Stepwise changes to a nanobody against a DUF2288 protein

The starting design was a 117-residue nanobody (VHH) modelled against a DUF2288 domain-containing protein from Pseudomonadota.

Target sequence: MTNPKEILRAKVNLETAQMQWREMQRYFASGAAIFVAPELDLVETAYQMSEDNAPLISQWMAAGQFGKVTDEQAQVWWDADAVLWAVVVSPWVLVQPAGDDN

Starting nanobody: QVQLQESGGGLVEAGGSLRLSCLGSGLASIFKSVGWFRQAPGKEREFVASIYWSSGSTNYADSVKGRFTISRDNAKNTVYLQMSSLKPEDTAVYYCAGLTFGGELVWGQGTQVTVSS

Predicted starting complex, target first:
């Protein structure tokens, strides 16, 4: 039997995909693109954001692990035609660098 | 009414292979992504793999990376899970799930996979 938390995690997992940064400019332009540091679990981060876990989100922001994508970062990803892990937590998109995980 | 139907489950020896199928009418027009979850007795249902219908982008749980492959066949409205190098801990009911463009989650009925040692 599925419970509400299982359903939410399932939706987050199904929302998560690799996407080109150039295809996410709508989110960036509206200030809705959120950086998630490589050391964080993207699915768990999206889940906690969906649960409105403000204390944990605040901890990540204070540590520089979570926050709006900067103009500088956006330009780097644009120039590189970067592919990122992305998950939509409406109205936001959370993005995390992909492919080079050591 | 949208329905997902799994098939391909069964009993297999450790090290063996199975291919699961998930059939649903209008998959590409209704679902943005489709995936597989599994649930062993007494455990929470866990993510296995997913595929974004439009892009073909795939995602896998760490426990199955390198052993399982998710794929789609647009002409047949079907998503497949090719399972290889199966282990007893892969024993579970496997569920197909689809996430609609409207944000709704649709589950199949499940198909049993049993891996014997």

Numbering is sequential along each chain, not an antibody scheme. All structures and binding effects here are computed estimates that experiments would have to confirm.

The nanobody lay along a target helix and the strand beyond it. Its framework residues F37, F47 and W107 covered target A10, N13 and L14, while its E44 sat near the like-charged target E6. CDR1 and CDR3 also gripped the helix, and CDR2 reached target E15, A17, Q18 and W85. Each step changed the incumbent, the best design up to that point.

Step 1. Introducing S33V, V34Y, S50D and Y52F into the binder sharply decreased its predicted affinity. The variant could not be placed reliably on the target. Binder S33 and Y52 had hydrogen-bonded to the backbone of target L14 and E15, respectively, and both lost their hydroxyls. Bulk at 34 and charge at 50 also arrived near target L14, so no single cause could be assigned.

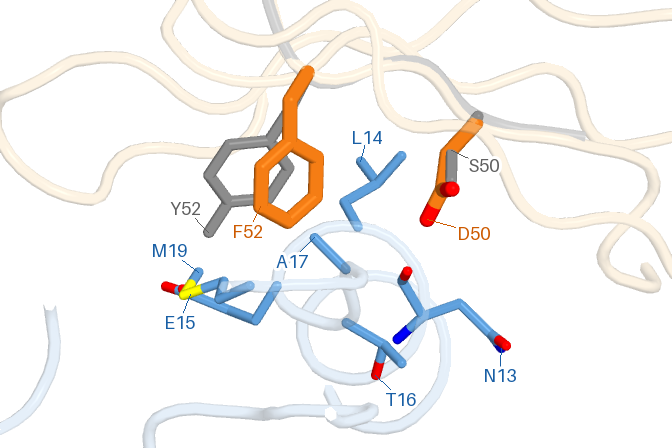
Y52F and S50D laid onto the incumbent's pose near target N13 to A17, with old side chains gray, new ones orange and target residues blue. The close-ups each come from a single predicted structure, whose polar contacts are dashed; the description keeps to bonds found in a majority of the models.

Step 2. The verdict on A97I was reduced predicted binding. This CDR3 alanine had only grazed target L14, and with isoleucine no dependable pose emerged. The site probably had little room for a larger, branched side chain.

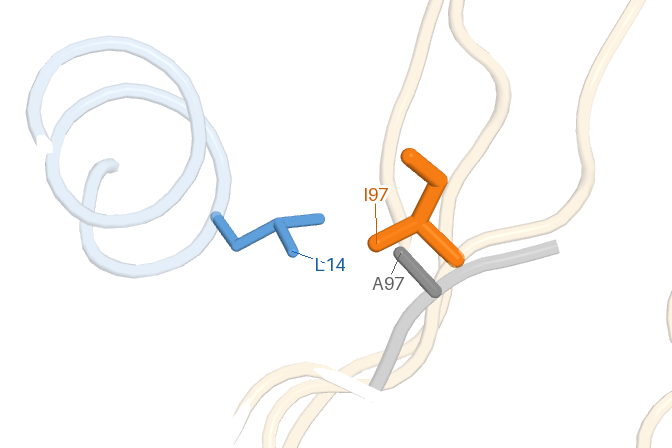
A97I beside target L14.

Step 3. Y52V on the binder: predicted binding about flat, and the incumbent stayed. The CDR2 tyrosine had rested against target E15 and A17 and hydrogen-bonded to the E15 backbone, whereas valine merely brushed A17. Both ring and hydroxyl therefore seemed dispensable in this design.

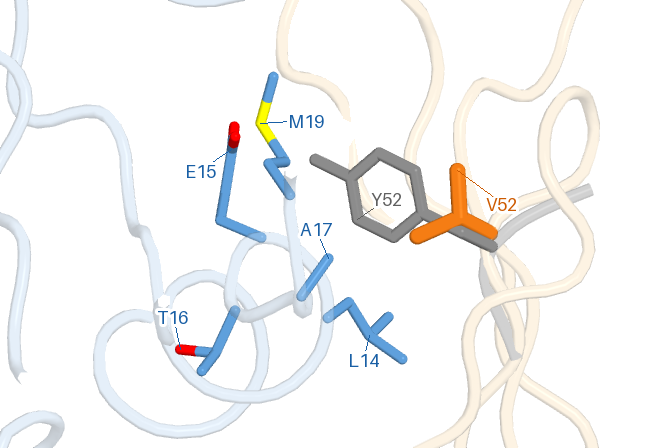
Y52V near target E15, A17 and M19.

Step 4. Introducing V34I, T58D, L99P and G103N greatly lowered predicted affinity, leaving the binding mode unresolved. In CDR3, L99 had lain against target L14 and E15, and the G103 backbone had hydrogen-bonded to target K11. Proline may have distorted that loop and removed hydrophobic cover, though its effect was not separated from the other changes.

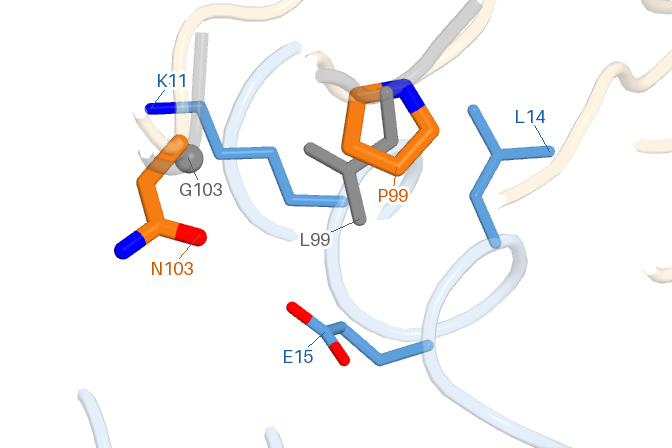
L99P and G103N laid onto the incumbent's pose by target K11, L14 and E15.

Step 5. The verdict on S50G, T58I, L99I and L105D was much weaker predicted binding, with no trustworthy pose. Binder L105 had nestled against target I7 and K11. Aspartate might suit a lysine, but it is a poor partner for isoleucine or the lysine's hydrocarbon stem. That was one plausible cost, and reshaping binder residue 99 over target L14 was another.

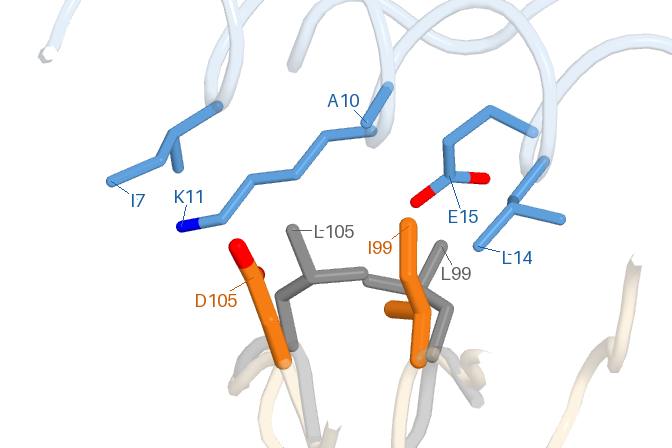
L99I and L105D laid onto the incumbent's pose along target I7, K11 and L14.

Step 6. S33T on the binder: predicted binding down against the incumbent. Threonine kept a hydroxyl, yet the model no longer settled on a pose. The added methyl may have crowded this CDR1 site or turned the hydroxyl away from serine's partner, the backbone of target L14.

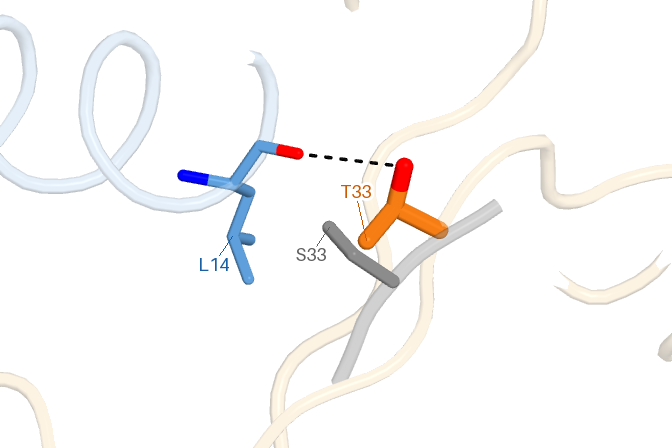
S33T next to target L14.

Step 7. Introducing K32E, G35V, S50G and Y52F cut predicted affinity steeply and left the placement uncertain. Binder K32 had formed a salt bridge with target E15, which glutamate would turn into repulsion. Valine at 35 also added bulk where glycine had skimmed target L14. Either could have contributed.

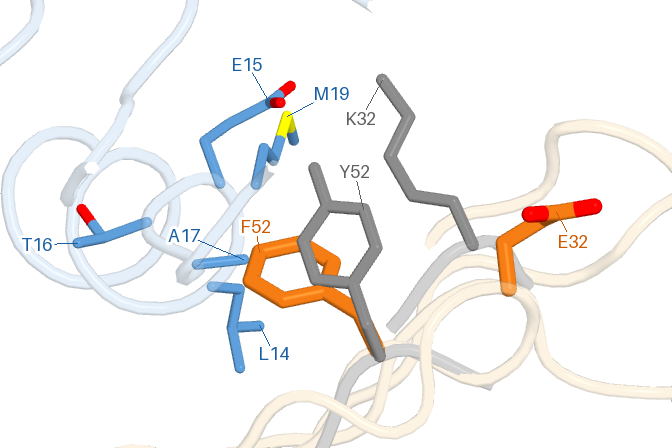
Y52F and K32E laid onto the incumbent's pose around target E15 and A17.

Step 8. The verdict on S55T with T58I was improved predicted binding, and this variant became the incumbent. Both CDR2 residues were peripheral: T55 gained a light touch on target Q18, and I58 grazed target W85 as threonine had. Elsewhere, binder S33 drew against target L14 and binder S57 against target A17, while binder Y52 gave up target E15 and lay on A17 and M19. The loop may have reseated slightly, but neither change could be credited alone.

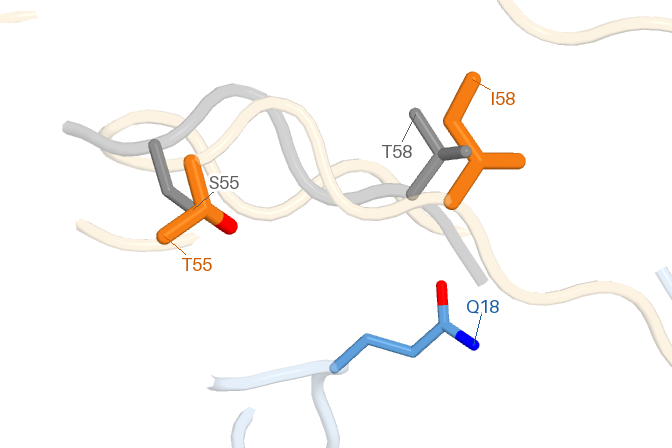
T58I and S55T, with target Q18.

Step 9. S57G and L105M on the binder: predicted binding far down, with no credible pose. Binder S57 had fitted against target A17 and Q18 and hydrogen-bonded to the Q18 backbone. Glycine removed that side chain and probably loosened CDR2, while methionine put a more flexible chain where leucine had met target I7 and K11.

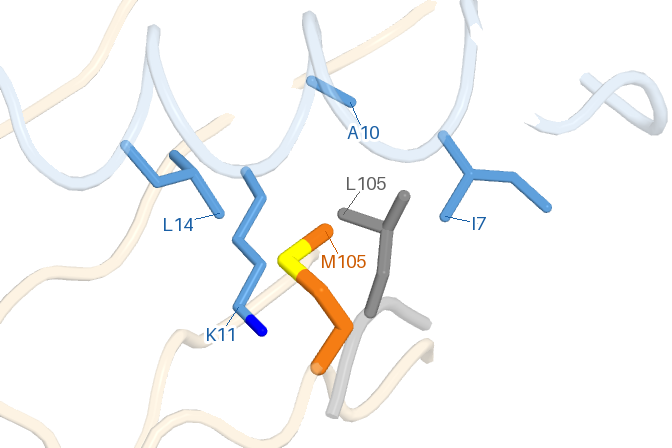
L105M facing target I7, A10, K11 and L14.

Step 10. Introducing Y52R, T55S, S57N and I58T decreased predicted affinity. Binder R52 hydrogen-bonded to the backbone of target E15 and kept A17, but lost M19. Binder N57 retained the bond to the target Q18 backbone without serine's close fit against A17 and Q18. The other two changes undid step 8, which might itself have explained the drop.

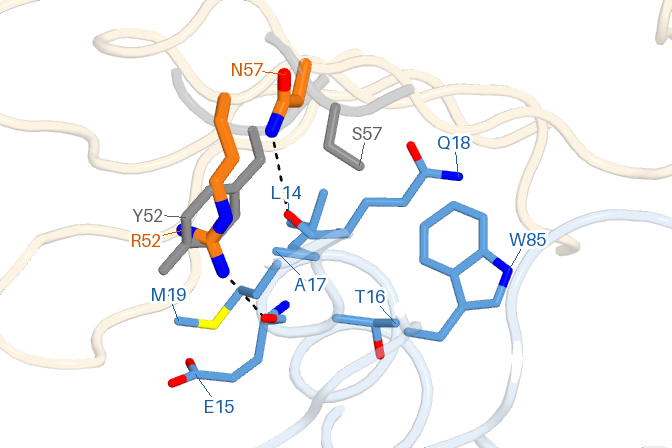
Y52R and S57N along target E15 to M19, with W85.

Step 11. The verdict on A97I, now tried on the newer incumbent, was greatly reduced predicted binding. This time a pose was obtained, with isoleucine just reaching target M1 and L14. Those faint contacts did not explain the size of the loss, though the repeat supported a preference for alanine.

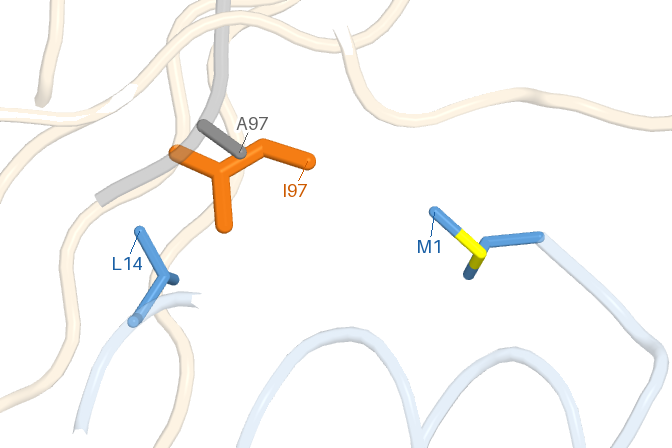
A97I with target M1 and L14.

Step 12. S57T and A97V on the binder: predicted binding sharply down, and the complex poorly defined. Both changes put branched side chains in place of small ones, at 57 against target A17 and Q18 and at 97 near target L14. Crowding at either site was plausible.

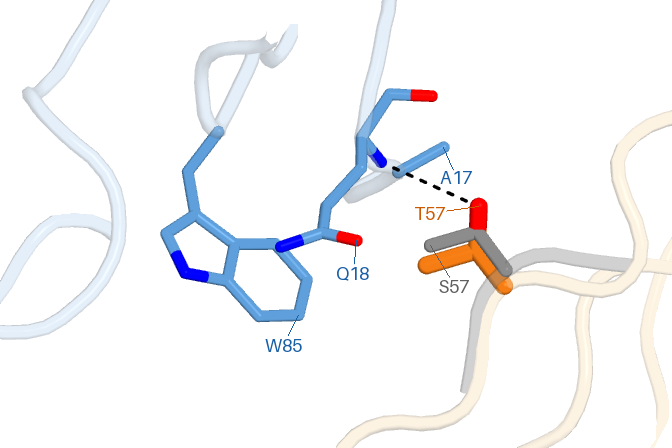
S57T near target A17, Q18 and W85.

Step 13. Introducing G35R and G103N heavily decreased predicted affinity, and no reliable pose remained. Binder G35 had lain near target L14, where a long, charged arginine would probably be hard to accommodate. Asparagine could in principle keep the backbone bond from 103 to target K11, but its own effect stayed unknown.

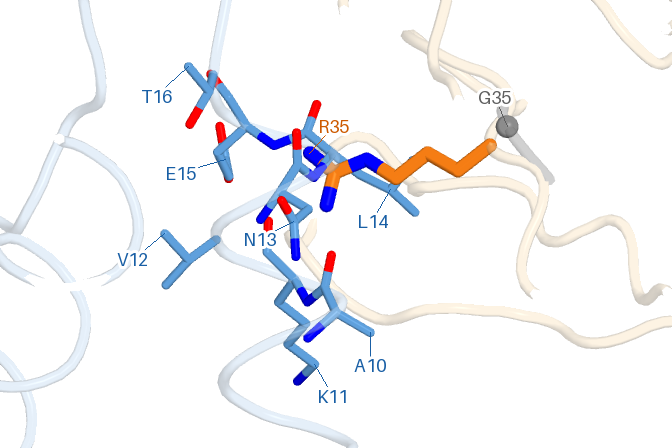
G35R laid onto the incumbent's pose against target A10 to T16.

Step 14. The verdict on S57V with I58M was far weaker predicted binding, again without a settled pose. Valine at binder 57 offered no hydroxyl for the backbone of target Q18, and branched bulk instead. Since binder 58 had scarcely reached target W85, position 57 was the likelier cause.

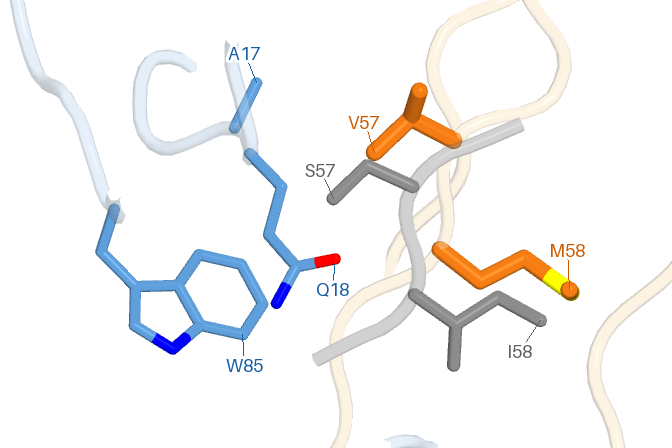
S57V and I58M by target A17, Q18 and W85.

Step 15. N59K on the binder: predicted binding up, making a new incumbent. The CDR2 asparagine had simply leaned on target W85. Lysine kept that contact, extended along target T16 and N13, and hydrogen-bonded to both the side chain and backbone of N13. Binder R45 also picked up target M1. Lysine's length apparently let its stem lie against the tryptophan while its amine reached the end of the helix.

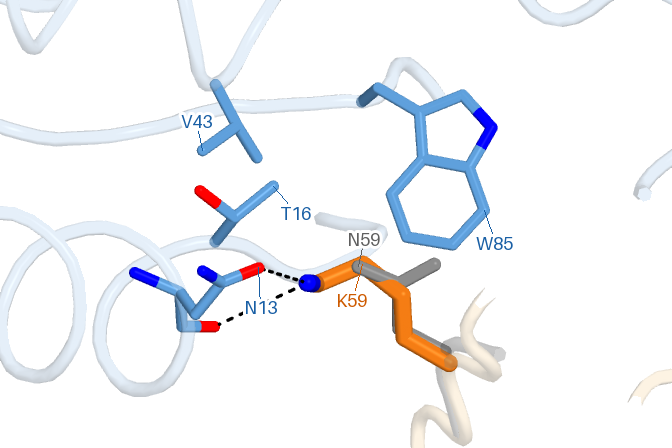
N59K among target N13, T16, V43 and W85.

Step 16. Introducing A28L and G103D left predicted affinity essentially unchanged, so neither was kept at this step. Binder 28 made no lasting target contact with either side chain. Binder D103 preserved the backbone bond to target K11, showing that glycine was not required, but brought negative charge near target E15. Binder K59 lost its bond to the target N13 backbone.

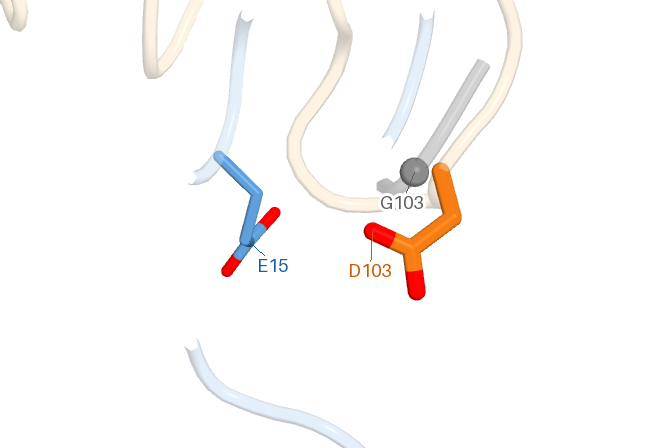
G103D near target E15.

Step 17. The verdict on K32R with S57F was a large fall in predicted binding. Binder R32 kept the salt bridge to target E15, though not lysine's close packing. Binder F57 touched target A17, Q18 and W85 but lost the Q18 backbone bond. Binder Y52 traded target M19 for E15, and binder K59 lost its packing and side-chain bond with target N13. The ring may have displaced its neighbours, although arginine's share was not isolated.

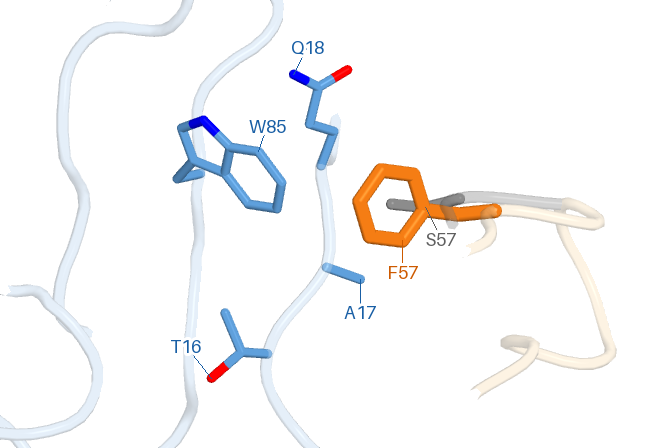
S57F against target T16, A17, Q18 and W85.

Step 18. A28L, I58E, F101Y and G103D on the binder: predicted binding up, and the variant became the incumbent. Binder L28 and Y101 made no persistent target contact, E58 only skimmed target W85, and D103 behaved as in step 16. Binder K59 lost its packing and backbone bond with target N13 but kept the side-chain bond. Since A28L and G103D together had been neutral, the gain seemed to need I58E, F101Y or both. The contacts did not explain it.

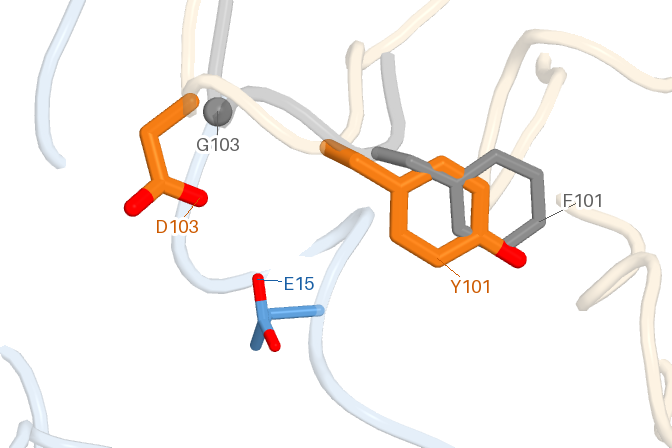
G103D and F101Y, with target E15.

The step 18 design was the best overall. It carried A28L, S55T, T58E, N59K, F101Y and G103D relative to the start, had a confidently modelled interface, and was predicted to bind far better.

Final nanobody: QVQLQESGGGLVEAGGSLRLSCLGSGLLSIFKSVGWFRQAPGKEREFVASIYWSTGSEKYADSVKGRFTISRDNAKNTVYLQMSSLKPEDTAVYYCAGLTYGDELVWGQGTQVTVSS

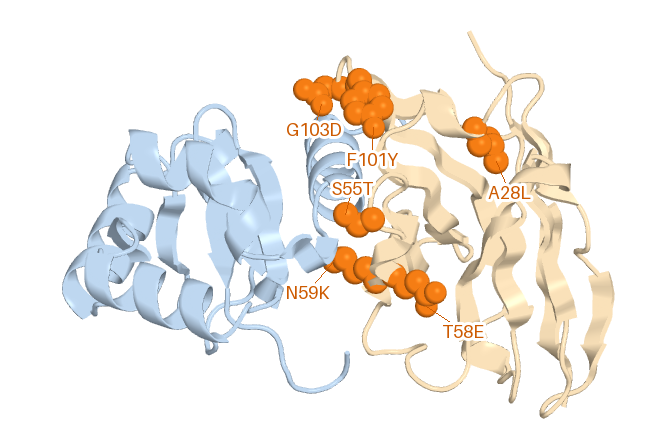
The whole final complex, with the target pale blue, the binder pale orange and side chains that differ from the start as orange spheres.

Overall, the predictions favored hydrophobic cover for the target's helix, with polar anchors around it. Binder F37, L99, L105 and W107 covered target I7, A10, K11 and L14, and binder F47 met target N13. The anchors were a positive K32 for target E15, a small S33 for the L14 backbone, the backbone of 103 for K11, and a small S57 for the Q18 backbone. A long lysine at 59, linking target W85 to N13, was the only change shown to help by itself. Binder 52 tolerated valine and 103 tolerated aspartate, while 55, 58 and 101 were peripheral sites that figured in combined gains.

The predictions most directly disfavored added bulk near target L14, at binder 33 and 97. Every variant that enlarged G35, reversed the charge at 32, or replaced S57, L99 or L105 also fared worse, although those warnings rest on changes made in combination.